The target was a helix-turn-helix domain-containing protein from Streptococcus.

Target sequence: MCKHKIIDSIKKFDRKLAIIGDILRSKRLELSLEKRSREFFLEDRISKGLLEESSISIETLKNIENGKTMPTLSTLKVLSVALEVDFHELIDKIYEYI

Starting nanobody, numbered sequentially along the chain: QVQLVESGGGLVQAGDSLRLSCAASGRTSRIILMGWFRQAPGKERERVASIWWSGGDTDYADSVKGRFTISRDNAKRTLYLQMNTLKPEDTAVYYCAALDSDSKDYWGQGTQVTVSS

All structures and changes in binding described here came from computation, not from measurement.

## Candidate 1

The Gly55Arg/Ser103Arg variant was predicted to lose much of its affinity. In the binder, Gly55 of CDR2 had grazed target Leu29, and Ser103 of CDR3 had grazed target Arg15 and Ile19. The variant could not be placed reliably, so its contacts were unknown. Two long cations may have suited this arginine-rich surface poorly.

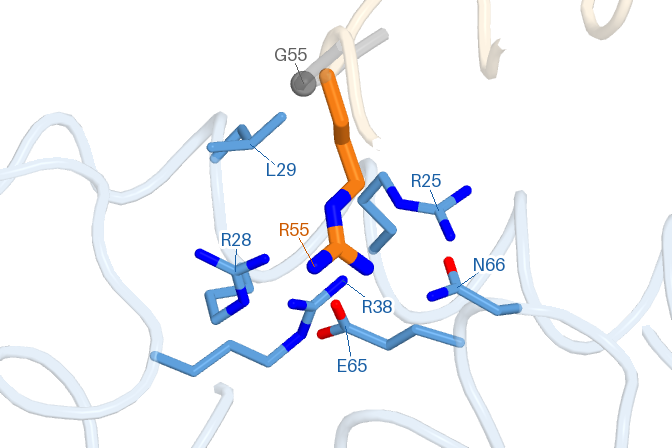
Gly55Arg overlaid on the parent pose near target Arg25, Arg28 and Leu29, with the old residue gray, the new orange and the target's residues blue. Here and below, any dashes link polar atoms that lie close in one sampled model; some don't hold up in repeat predictions, and the text doesn't count them.

## Candidate 2

Leu33Phe/Asp57Asn/Ser103Met was predicted to be highly detrimental to binding. The binder's Leu33, in CDR1, had rested against target Phe13, while its Asp57, in CDR2, had formed a salt bridge with target Arg38 and a hydrogen bond with Asn66. No dependable pose emerged. Asparagine lacks the charge for that bridge, but the ring at 33 or the longer chain at 103 could also have contributed.

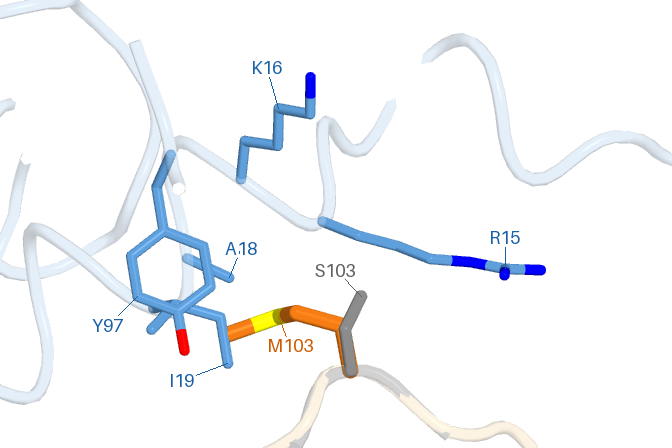
Ser103Met overlaid on the parent pose near target Arg15, Ala18 and Ile19.

## Candidate 3

The sequence containing Ser54Val/Asp57Asn bound far more loosely in the model, again without a trustworthy pose. The binder's Ser54, in CDR2, had lain at the edge of target Asp22, Arg25 and Leu29. Asp57Asn was shared with the previous candidate, which cast suspicion on the lost charge without isolating it.

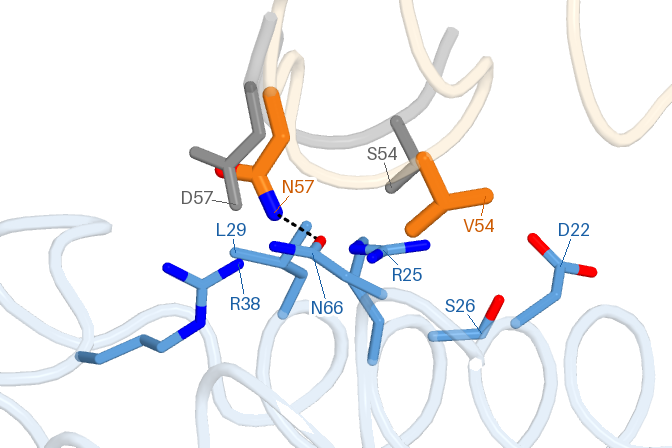
Ser54Val and Asp57Asn with target Asp22, Arg25, Arg38 and Asn66.

## Candidate 4

The predicted effect of Ser54Thr/Ser103Pro on binding was positive. The binder's Thr54 added only a faint contact with target Ser26, whereas Pro103 settled against Arg15 and Ile19 on a target helix that serine had merely brushed. Proline offers a nonpolar ring and restricts the backbone, either of which might have helped. Both changes were carried into the parent sequence.

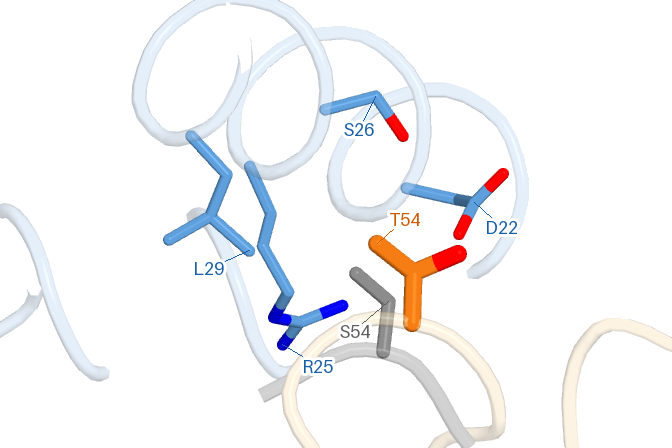
Ser54Thr with target Asp22, Arg25, Ser26 and Leu29.

## Candidate 5

Following Ala97Gly/Ser101Asp, the target was expected to be bound less well than by the parent sequence. Removing the methyl group of the binder's Ala97, in CDR3, left little contact with target Phe13. Asp101 still skimmed target Ile19 but no longer reached Tyr97. Thinner packing and a charge beside a hydrophobic residue were both plausible costs.

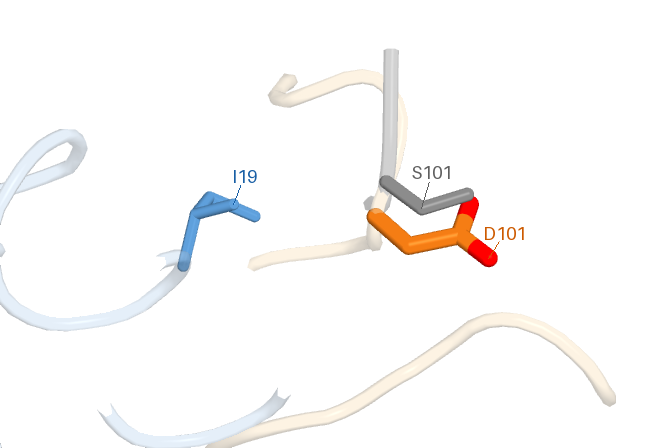
Ser101Asp with target Ile19.

## Candidate 6

With Leu33Asn/Gly35Leu, the modelled association weakened greatly. The binder shifted, neither new CDR1 residue held a steady contact, and its framework residue Phe37 left the target loop of Lys11, Lys12 and Phe13. Target Phe13 had lain against Leu33 and close to Gly35, so a polar amide and added bulk may have spoiled its seat.

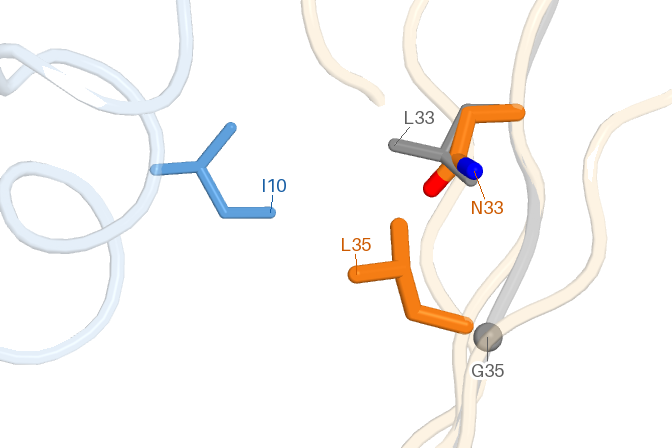
Leu33Asn and Gly35Leu near target Ile10, with the parent binder overlaid on the new pose.

## Candidate 7

The Leu33Met/Asp57Glu variant suffered a large predicted loss of affinity. The binder's Met33 still lay against target Phe13. Glu57 kept the salt bridges to target Arg25 and Arg38 seen in this parent, hydrogen-bonded to Asn66 and avoided the nearby negative charge of Glu65. These contacts did not explain the loss.

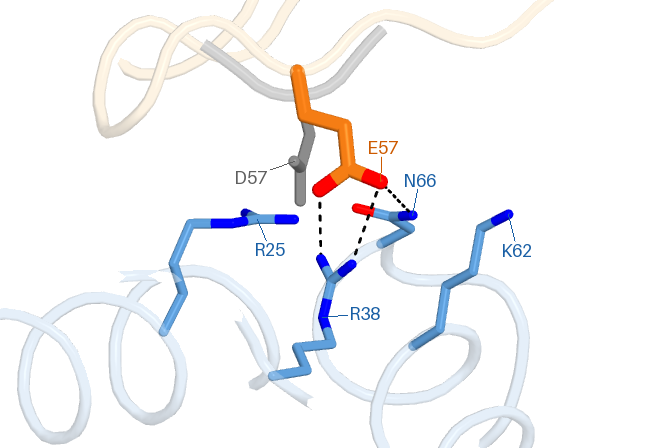
Asp57Glu with target Arg25, Arg38, Lys62 and Asn66.

## Candidate 8

Ile32Val/Ser101Tyr/Asp102Ser was predicted to benefit binding. Where serine had hardly reached the target, the binder's Tyr101 lay across target Ile19, Asp22 and Ile23 and hydrogen-bonded to Asp22. Tyr101 and Ser102 also made backbone hydrogen bonds with target Arg15, and the binder's Leu99 gained contact with Ile19.

In exchange, the smaller Val32 kept target Asp22 but released Ala18 and Ile19, and the binder lost its Pro103 packing and the salt bridge from Asp105 to target Arg15. A ring with a hydroxyl seemed well suited to this partly nonpolar, partly acidic helix face, although its contribution was not isolated. All three changes entered the parent sequence.

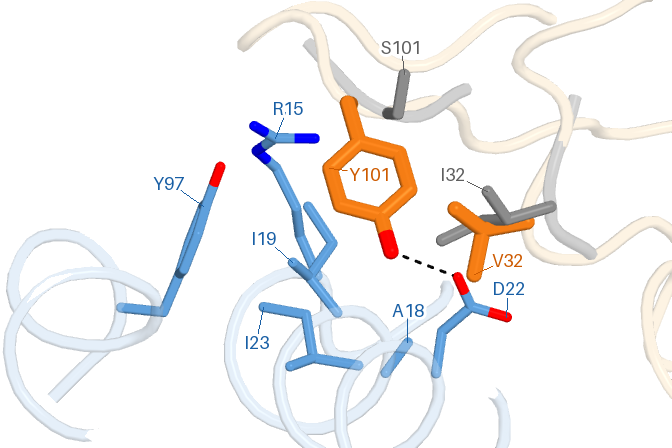
Ser101Tyr and Ile32Val with target Arg15, Ala18, Ile19, Asp22 and Ile23.

## Candidate 9

The sequence containing Thr54Ile/Asp57Tyr was computed to bind more loosely. The binder's Ile54 leaned on target Arg25 just as threonine had. Tyr57 still touched target Asn66 but gave up both the hydrogen bond to it and the Arg38 salt bridge, and the binder's Trp52 also lost its bond to Asn66. This depleted polar network was the likelier cause.

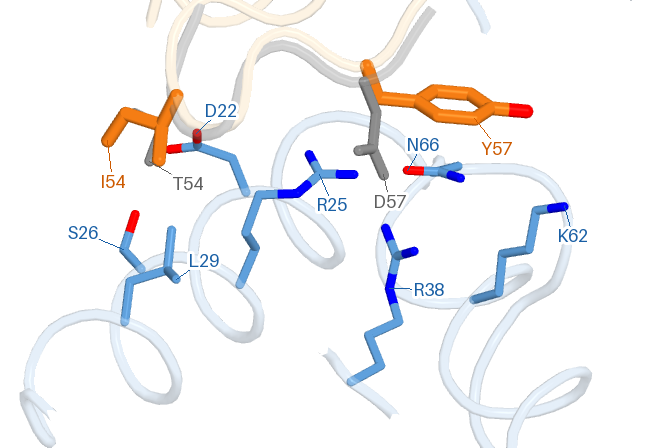
Asp57Tyr and Thr54Ile with target Arg25, Arg38 and Asn66.

## Candidate 10

The computed effect of Gly35Val/Asp57Gly/Tyr101Phe was strongly negative, and no reliable pose was found. The changes added bulk beside target Phe13, removed the carboxylate that paired with target Arg38, and deleted the hydroxyl available to target Asp22. Any of these could have mattered.

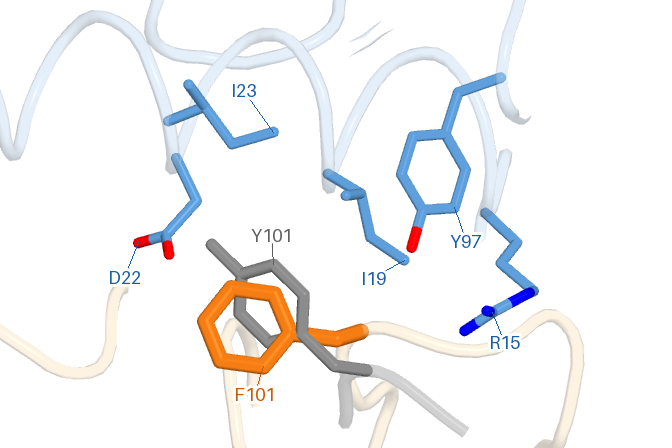
Tyr101Phe overlaid on the parent pose near target Ile19, Asp22 and Ile23.

## Candidate 11

After Trp52Tyr/Tyr101Ile, the target was predicted to be held far less well than by the parent sequence. The binder's Tyr52 retained target Arg25 and hydrogen-bonded to the Asn66 backbone, but lost tryptophan's contacts with Ala18 and Gly67. Ile101 kept only the backbone bond to target Arg15. Both smaller side chains covered less surface, which the returning Asp105 salt bridge apparently could not offset.

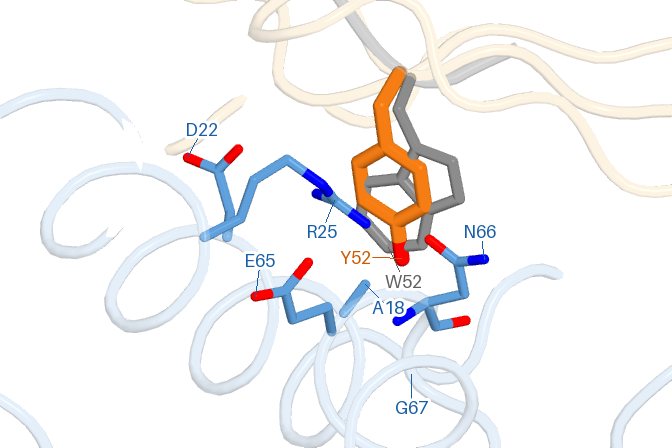
Trp52Tyr with target Ala18, Arg25, Asn66 and Gly67.

## Candidate 12

Leu33Arg/Gly35Ile/Thr54Leu weakened the predicted association. The binder's Arg33 traded packing on target Phe13 for a salt bridge with Asp14, Ile35 found no stable partner, and Leu54 spread over target Arg25, Ser26 and Leu29. As in candidate 6, the binder moved and its Phe37 left the target loop, suggesting that the new contacts were a poor substitute for that grip.

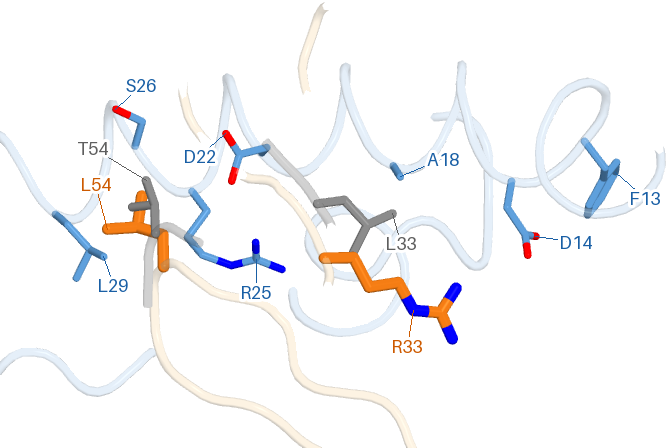
Thr54Leu and Leu33Arg with target Phe13, Asp14, Arg25, Ser26 and Leu29.

## Candidate 13

The Ala98Ile/Ser102Thr variant lost affinity in the prediction. The binder's Thr102 preserved the backbone bond to target Arg15, but Ile98 lost alanine's light touch on Phe13. In the framework, Phe37 parted from target Lys11 and Lys12, Glu44 lost its salt bridge to Lys11, and Arg47 approached the like charge of target Lys68. The branched side chains may have disturbed the fit indirectly.

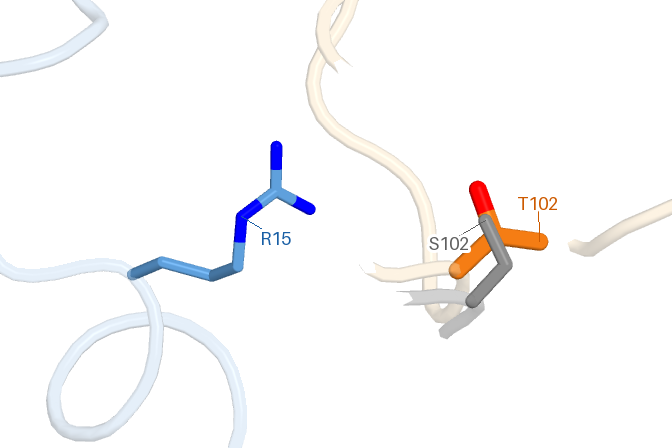
Ser102Thr with target Arg15.

## Candidate 14

Gly55Tyr/Ser102Gly was predicted to be detrimental. The binder's Tyr55 gained packing on target Ser26 and Leu29, and Gly102 kept the backbone bond to Arg15. However, the binder's Asp57 lost its bonds to target Arg38 and Asn66. The new ring may have displaced CDR2, although greater flexibility at 102 could not be excluded.

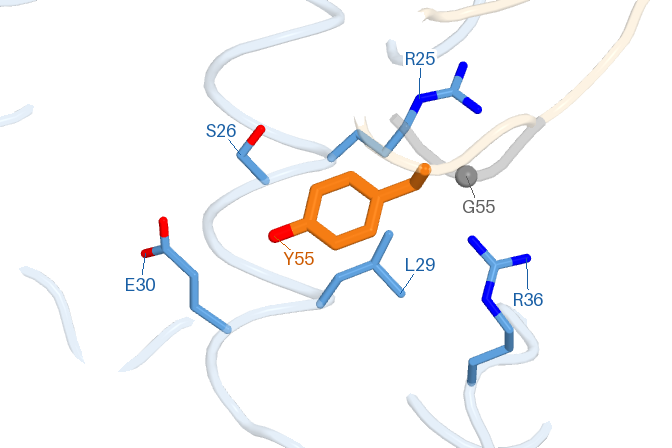
Gly55Tyr with target Arg25, Ser26 and Leu29.

## Candidate 15

The sequence containing Thr54Ile/Pro103Asp bound with essentially unchanged predicted tightness and was not carried forward. The binder's Ile54 still rested on target Arg25, and Asp103, like proline in this parent, only grazed Arg15. Target Arg15 lost its backbone bond from Tyr101 but gained one from Lys104 and a salt bridge from Asp105. The apparent tolerance of Ile54 pointed further to Asp57Tyr as the liability in candidate 9.

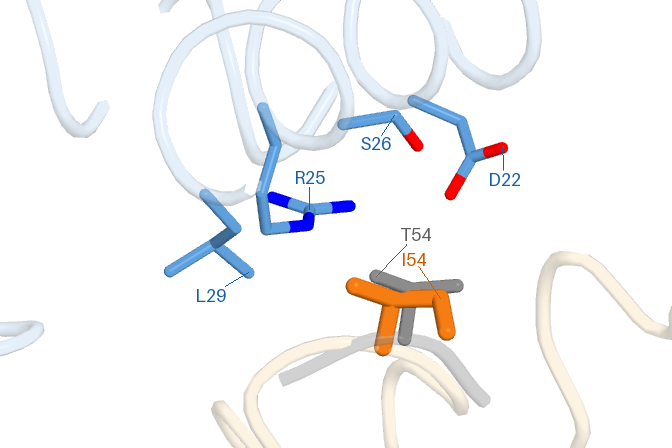
Thr54Ile with target Asp22, Arg25, Ser26 and Leu29.

## Candidate 16

The predicted effect of Trp53Met/Asp100Ala was positive, and both changes were kept. Neither residue at binder position 53 made steady contact, and Ala100 preserved the backbone bond to target Arg15. The binder's Asp105 regained its bridge to Arg15, while Tyr101 lost its Arg15 bond and Ile23 packing, and Trp52 left target Gly67. That bridge had also returned in poorer candidates, so the contacts did not clearly explain the gain.

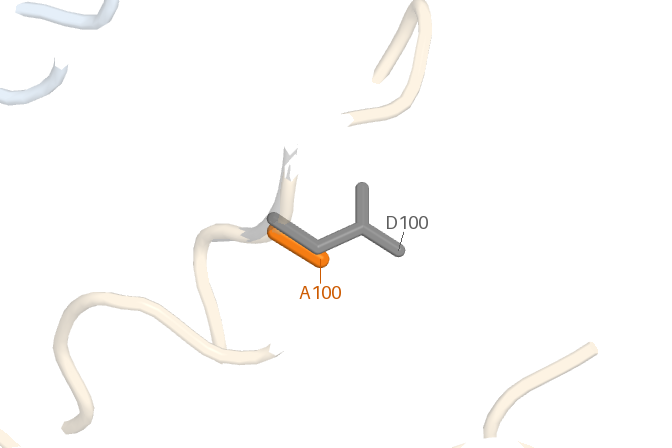
Asp100Ala, with no target residue close enough to be drawn.

## What the predictions favored

Candidate 16 was the best design overall, with a confidently modelled interface and far better predicted binding than the start. It carried Ile32Val/Trp53Met/Ser54Thr/Asp100Ala/Ser101Tyr/Asp102Ser/Ser103Pro.

Final sequence: QVQLVESGGGLVQAGDSLRLSCAASGRTSRIVLMGWFRQAPGKERERVASIWMTGGDTDYADSVKGRFTISRDNAKRTLYLQMNTLKPEDTAVYYCAALAYSPKDYWGQGTQVTVSS

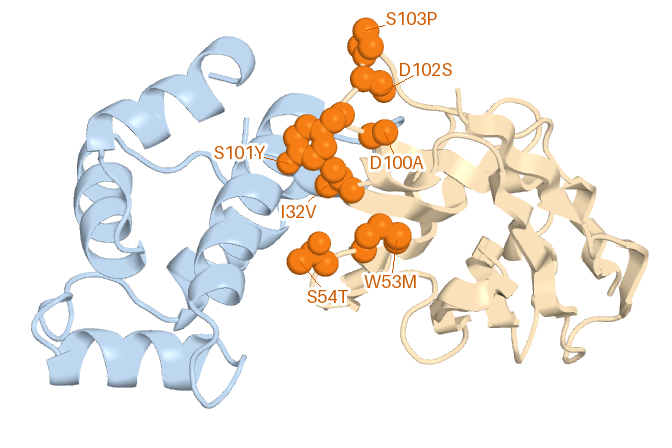
The final complex, with the target pale blue, the binder pale orange and side chains that differ from the start as orange spheres.

Because changes always came in groups, individual preferences remained inferences. Around target Phe13, the predictions favored a nonpolar seat made of the binder's Leu33, Phe37, Ala97 and Leu99, with Gly35 and Ala98 left small. The framework held the rest of that loop, including a salt bridge from Glu44 to target Lys11.

Along the target helix, they favored tyrosine at binder position 101, covering Ile19 and hydrogen-bonding to Asp22, with the backbone at 100 and 102 and the Asp105 carboxylate engaging target Arg15. In CDR2, the broad ring of Trp52 spanned target Ala18, Arg25 and Asn66, while Asp57 and Asp59 paired with target Arg38 and Lys68. Binder positions 54 and 103 allowed some variation.

The changes to avoid were bulk at binder positions 35, 55 and 98, smaller side chains at 52, 97 and 101, and replacement of Leu33 or Asp57, even by close relatives. Every candidate containing one of these was predicted to bind less well than its parent.